# A helical minibinder against a YCII-related protein

The target is a YCII-related domain-containing protein from the leotiomyceta fungi, possibly a single domain of a longer chain. Its binding site spans exposed aromatic loops, a hydrophobic patch where helix meets sheet, and the acidic C-terminus.

Target sequence: MPLFLLSVSYLTFFEEVEKHLPAHIAWLKQQYEQNIYLFFARKVPFTGGVCLAVAESALQMMEITETDPFRTNNVAKYDIQELDLTKINTPMLQEYASD

Starting binder, 72 residues: MTMKEKIEKAAETAKTVEDFKKIDKSQRKEIRKNVSDPKEANEAIGYLISLFMEFLKENGMTKEELFEMFGA

Here is the predicted structure of the unmutated complex.
Amino acid sequence: MPLFLLSVSYLTFFEEVEKHLPAHIAWLKQQYEQNIYLFFARKVPFTGGVCLAVAESALQMMEITETDPFRTNNVAKYDIQELDLTKINTPMLQEYASD
Amino acid sequence: MTMKEKIEKAAETAKTVEDFKKIDKSQRKEIRKNVSDPKEANEAIGYLISLFMEFLKENGMTKEELFEMFGA
């Protein structure tokens, strides 16, 4: 199953993005719970997000992202890059997500 | 003084979460007054929010709580 890096960038003022933030958070949780999204992270500075995701194809990955409330309300754009994962330091990566 | 430096100076005055909420509100208004380009405004607001998250973490907020508040 292909792996993708997704970069989400806000297209409108943050005030407008915020209106859709609760729906977007619920949608993100759903993708994570379904094992579609493997991680997600905020950009620094907080101007969008990045996630690692899986889909059957680039077309399916795009179709999934188009269901995001940020996309259905035109407040953000996605950049989608397929990856060939070569190595991961899982214990170190987990430390960044831990309290 | 740069926009970033102004935001940093304002954020440094916060002693409580409620202080920072007031600073956040006032700084967003100032940015929106002075910056017409959405991308530039969002970079400044995004930096302000990043500082707010650091403040919240220092005051005991968990990463799960931050996700519920700000998303990803």

On the target, one loop presents Phe13 and Phe14 and another presents Phe46, while Ile25, Leu28 and Phe40 form the patch, with Arg42 nearby. The binder approaches with its second, third and fourth helices and a short tail.

All structures and binding outcomes here are computed predictions, not measurements. Each design adds one mutation to the incumbent, the best design so far, and is compared with it.

## Around helix 4 and the Phe13 loop

Mutating binder Leu66 to Gln, in helix 4, decreases predicted affinity. The leucine only grazes target Arg42, whereas the glutamine hydrogen bonds to it. That bond has to compete with water, and it may not repay the loss of a hydrophobic side chain that suits a helix. The starting design remains the incumbent.

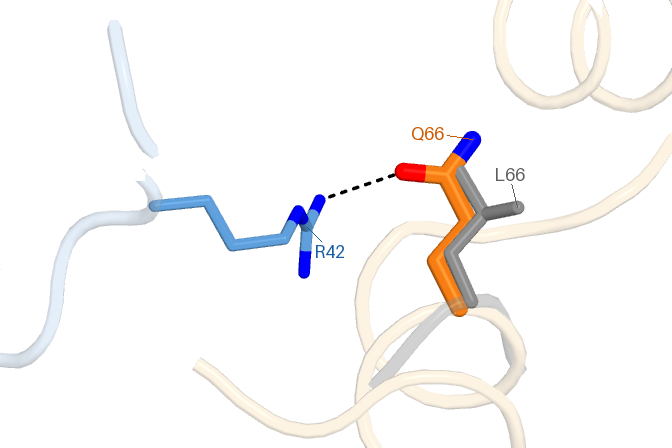
Binder Leu66 to Gln beside target Arg42, with the old side chain in gray, the new one in orange and the target in blue. Only one of the repeated predictions is pictured each time, with dashes for its possible hydrogen bonds; the text counts only contacts that most of the models share.

At the binder's C-terminus, Ala72 to Val also decreases predicted affinity. Alanine rests against target Phe40, and valine extends that contact to Leu28 and Ala41. Touching more surface need not mean fitting better: a side chain branched so near the backbone may sit awkwardly here.

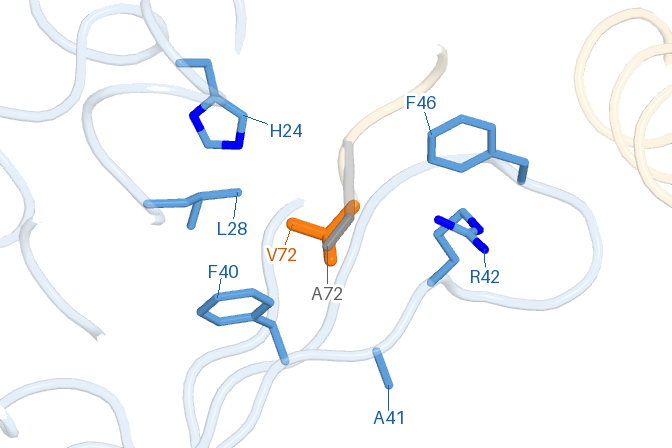
Binder Ala72 to Val among target residues including Leu28, Phe40 and Ala41.

With binder Lys21 to Glu, in helix 2, predicted affinity is essentially unchanged. Neither residue makes a lasting contact with the target, which probably explains why even a charge reversal is tolerated. The incumbent keeps its lysine.

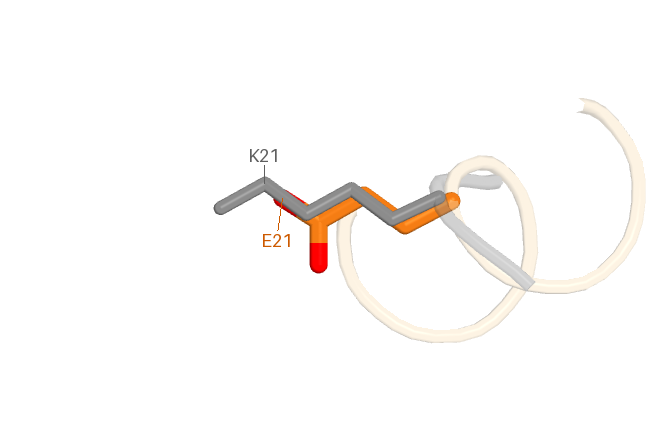
Binder Lys21 to Glu, with no target residue close enough to show.

Changing binder Asn42 to Asp, in helix 3, decreases predicted affinity sharply. The asparagine hydrogen bonds to the backbone of target Thr12 and Phe14 while lying against Phe13 and Phe14. Aspartate has nearly the same shape, but it lacks the amide's hydrogen bond donor and brings a charge that is costly to bury. This is a likely cause, although the mutant cannot be placed reliably on the target, so its contacts are unknown.

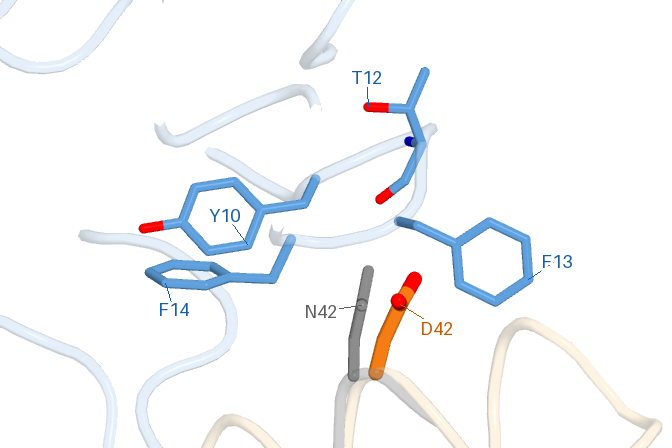
Binder Asn42 to Asp, overlaid on the incumbent's pose, with target Tyr10, Thr12, Phe13 and Phe14.

Back in helix 4, binder Phe70 to Trp leaves predicted affinity about where it was. The phenylalanine skims target Leu21, Ile25 and Phe46, and the larger indole settles against Phe46. The firmer aromatic contact brings no evident benefit, and the mutation is not kept.

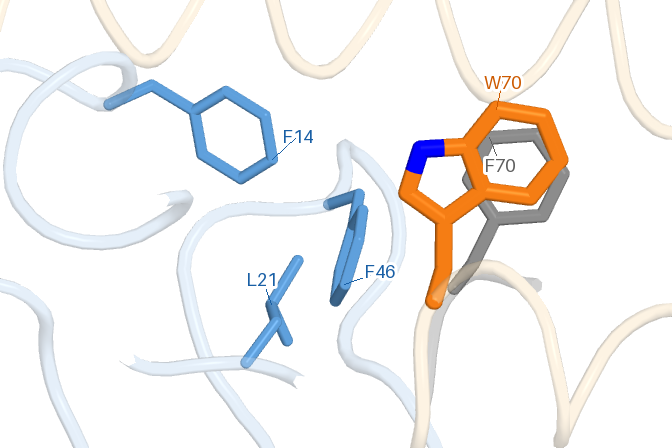
Binder Phe70 to Trp near target Phe14, Leu21 and Phe46.

## The target's C-terminus and the Phe40 patch

Binder Lys63 to Met, at the start of helix 4, decreases predicted affinity. The lysine lies along target Ala97, Ser98 and Asp99 and hydrogen bonds to the backbone of Tyr96. Methionine preserves the packing and a main-chain bond to Asp99, but loses the bond to Tyr96. This suggests that the lysine's charged tip matters, as might be expected beside the free carbonyls at the end of a target helix.

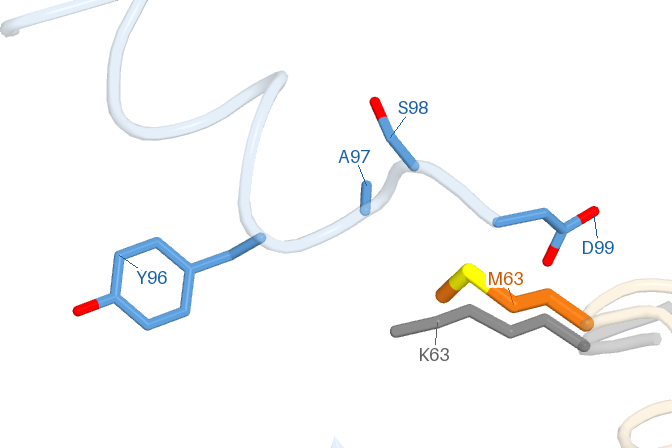
Binder Lys63 to Met alongside target Tyr96, Ala97, Ser98 and Asp99.

When binder Ala72 goes to Leu, predicted affinity decreases. Besides target Phe40, the residue now reaches Leu28, Ala41 and Gly49, and its backbone hydrogen bonds to Tyr10. These added contacts do not account for the decrease. Since valine also does worse than alanine, the tail may have to pay in strain to accommodate extra bulk.

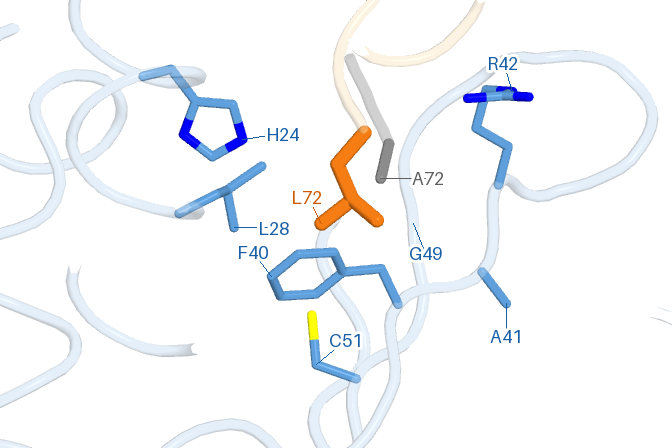
Binder Ala72 to Leu among target residues including Leu28, Phe40, Ala41 and Gly49.

Mutating binder Phe67 to Leu, in helix 4, decreases predicted affinity as well. The ring spans target Ile25, Leu28, Lys29 and Phe40, whereas leucine reaches only Lys29 and Phe40. A salt bridge appears between binder Glu64 and target Lys29, but apparently cannot make up for poorer coverage of the hydrophobic patch.

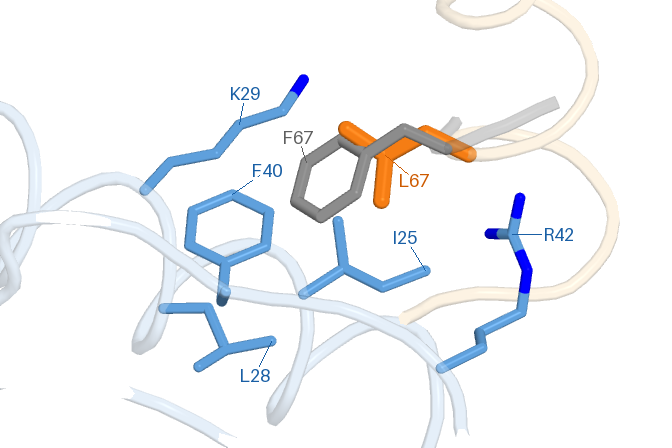
Binder Phe67 to Leu facing target Ile25, Leu28, Lys29 and Phe40.

Binder Lys57 to Arg, late in helix 3, increases predicted affinity. The lysine has no stable partner on the target, while the arginine forms a salt bridge with Asp99. Both are positive, so the gain plausibly comes from arginine's longer reach and its flat guanidinium group, which pairs well with a carboxylate. This design becomes the incumbent, and Arg57 is carried forward.

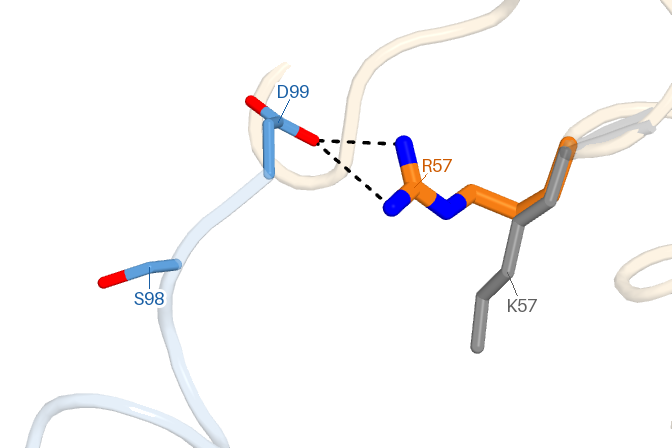
Binder Lys57 to Arg near target Ser98 and Asp99.

In the binder's tail, Gly71 to Asp brings a large decrease in predicted affinity. The glycine's backbone hydrogen bond to target Arg42 disappears, and the aspartate lies against target Leu28, a poor neighbor for a charge. Binder Ala72 leaves target Phe40 for Phe46 and a backbone bond to His24, and binder Ser50 gains a bond to the backbone of target Phe46. Glycine probably permits a tail conformation that this rearrangement cannot match.

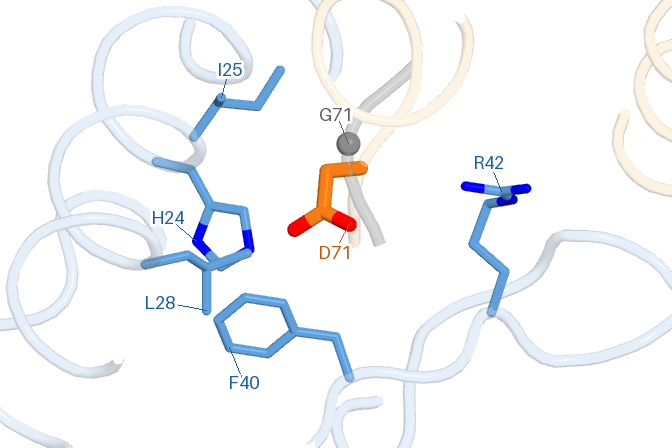
Binder Gly71 to Asp with target His24, Ile25, Leu28, Phe40 and Arg42.

With binder Lys63 to Leu, predicted affinity decreases steeply. In the incumbent, the lysine hydrogen bonds to the backbone of target Tyr96 and Ser98. Leucine loses those bonds and the packing against Ser98, though it touches Ala97 and still holds Asp99. As with methionine, a hydrophobic side chain seems unable to stand in for the amino group.

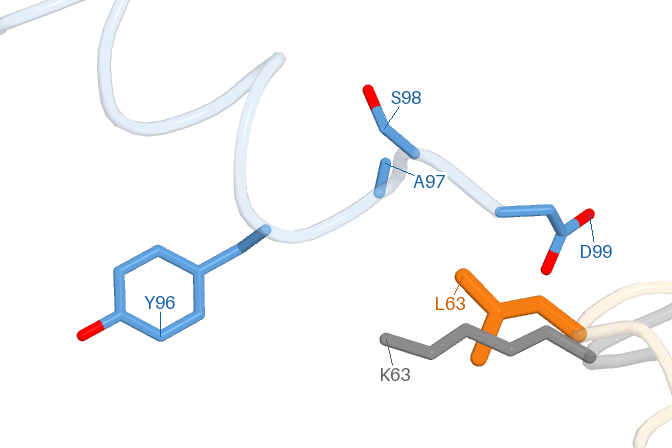
Binder Lys63 to Leu alongside target Tyr96 through Asp99.

## Helices 2 and 3 and their partners

Changing binder Asp24 to Val, in helix 2, increases predicted affinity. Neither residue is in sustained contact with the target, so the effect appears indirect. Elsewhere, binder Arg28 gains a salt bridge to target Glu15, binder Ser50 bonds to the backbone of target Phe46, and binder Arg57 settles against target Asp99, while binder Lys63 loses its bond to target Ser98. Removing a negative charge might free the nearby Arg28 or suit the acidic target surface, but the contacts do not establish a cause. The new incumbent carries Val24 and Arg57.

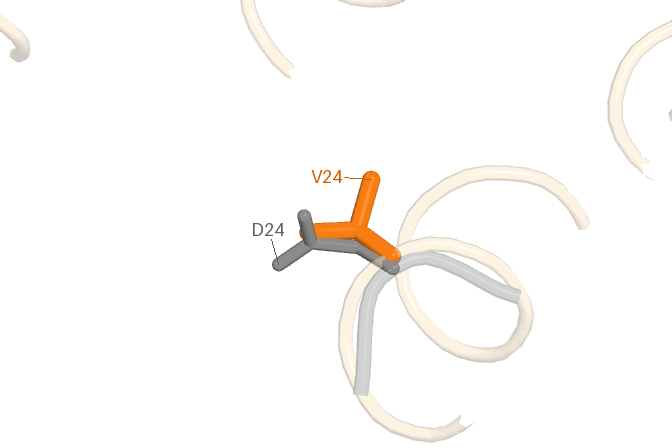
Binder Asp24 to Val, with no target residue close enough to show.

Further along helix 2, binder Arg32 to Leu decreases predicted affinity. Leucine still touches target Phe13 and Glu15 but cannot form the arginine's salt bridge to Glu15. Binder Arg28 and Asn42 also lose their packing against target Phe14, so the charge pair may help seat this whole edge of the interface.

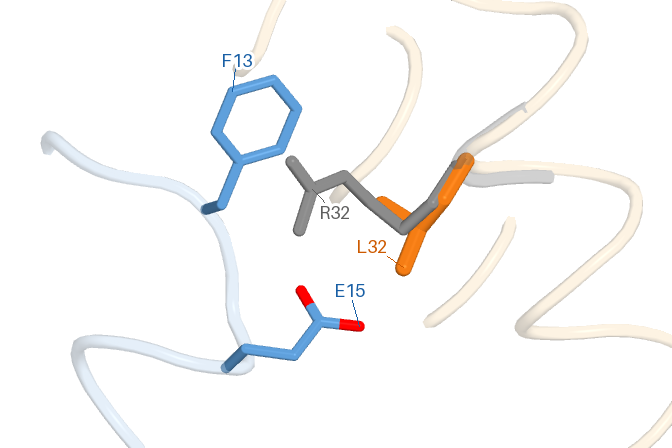
Binder Arg32 to Leu beside target Phe13 and Glu15.

Binder Arg57 to His leaves predicted affinity roughly unchanged. Histidine only brushes target Asp99, the salt bridge is gone, and binder Phe70 loses its packing against target Phe46. The contacts do not explain why this costs so little, and the result cautions against crediting arginine's earlier gain to the salt bridge alone. Arg57 stays.

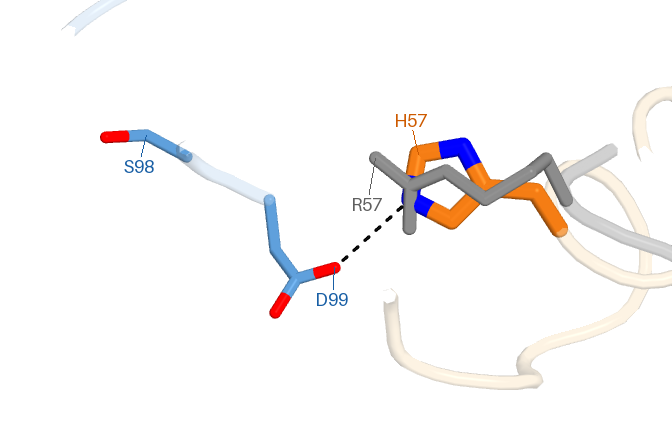
Binder Arg57 to His near target Ser98 and Asp99.

At the start of helix 3, binder Pro38 to Glu greatly decreases predicted affinity. The proline ring lies against target Phe13, and the mutant has no dependable bound arrangement to inspect. Proline suits both the first turn of a helix and an aromatic neighbor, so a flexible, charged replacement may give up rigidity and packing together.

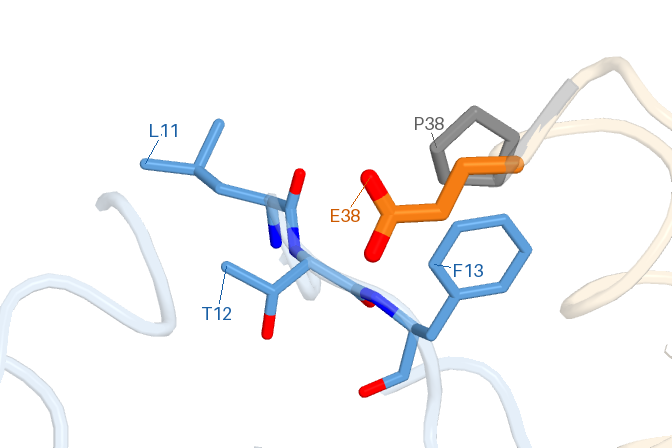
Binder Pro38 to Glu, overlaid on the incumbent's pose, with target Leu11, Thr12 and Phe13.

Binder Gly46 to Lys, midway along helix 3, also causes a large decrease in predicted affinity. The glycine comes close enough for a backbone-to-backbone hydrogen bond with target Phe46. The mutant's position on the target is uncertain, but a long side chain would probably obstruct so close an approach.

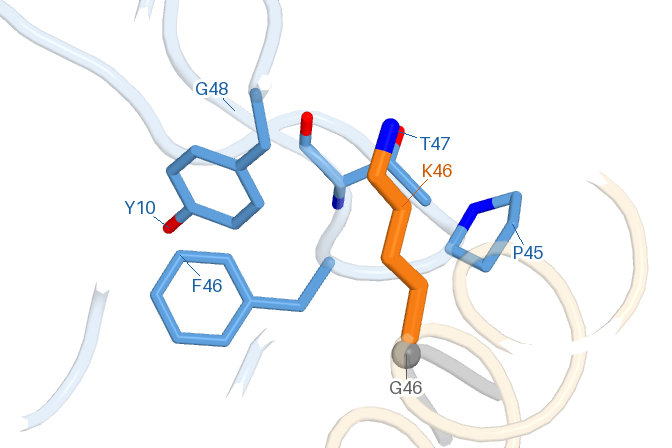
Binder Gly46 to Lys, overlaid on the incumbent's pose, with target Tyr10 and Pro45 through Gly48.

Next door, binder Tyr47 to Gln makes no appreciable difference to predicted affinity. Both side chains make only glancing contact with target Pro45 and Phe46, suggesting that the aromatic ring contributes little here. The incumbent stands.

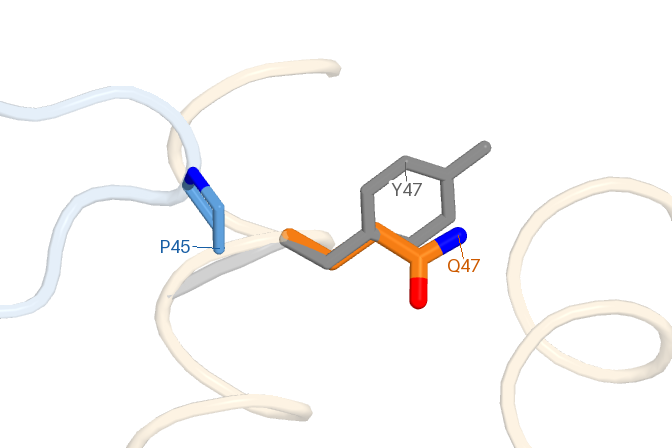
Binder Tyr47 to Gln beside target Pro45.

## The interface as a whole

The best design combines Asp24 to Val with Lys57 to Arg. Its predicted affinity is higher than that of the starting binder, and its interface is modelled with confidence.

Final sequence: MTMKEKIEKAAETAKTVEDFKKIVKSQRKEIRKNVSDPKEANEAIGYLISLFMEFLRENGMTKEELFEMFGA

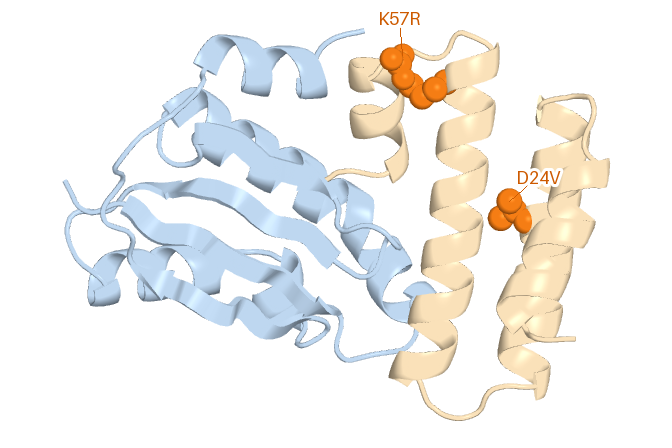
The final complex, with the target in pale blue, the binder in pale orange, and binder Val24 and Arg57 as orange spheres.

The predictions favor a binder that fits closely against the target's aromatic loops and satisfies their exposed backbone. In helix 3, that means Pro38 against target Phe13, a neutral amide at position 42, and glycine at position 46. Binder Ala41, Ile45, Ile49 and Met53 supply the surrounding hydrophobic contacts, although no mutation tests them. Over the target's Phe40 patch, the preference is for an aromatic ring at binder position 67, followed by a compact tail of Gly71 and Ala72.

At the edges, the predictions favor positive side chains: binder Arg32 for target Glu15, and binder Lys63 for the backbone near the target's C-terminus. Arginine is preferred to lysine at binder position 57, though histidine does about as well, and valine is preferred to aspartate at position 24, away from direct contact. Positions 21, 47 and 70 each tolerate the substitution tried.

The changes to avoid, on these predictions, are new charges at binder positions 38, 42, 46 and 71, hydrophobic replacements for Arg32 or Lys63, a polar residue for Leu66, a smaller one for Phe67, and extra bulk at Ala72, even when it adds contacts.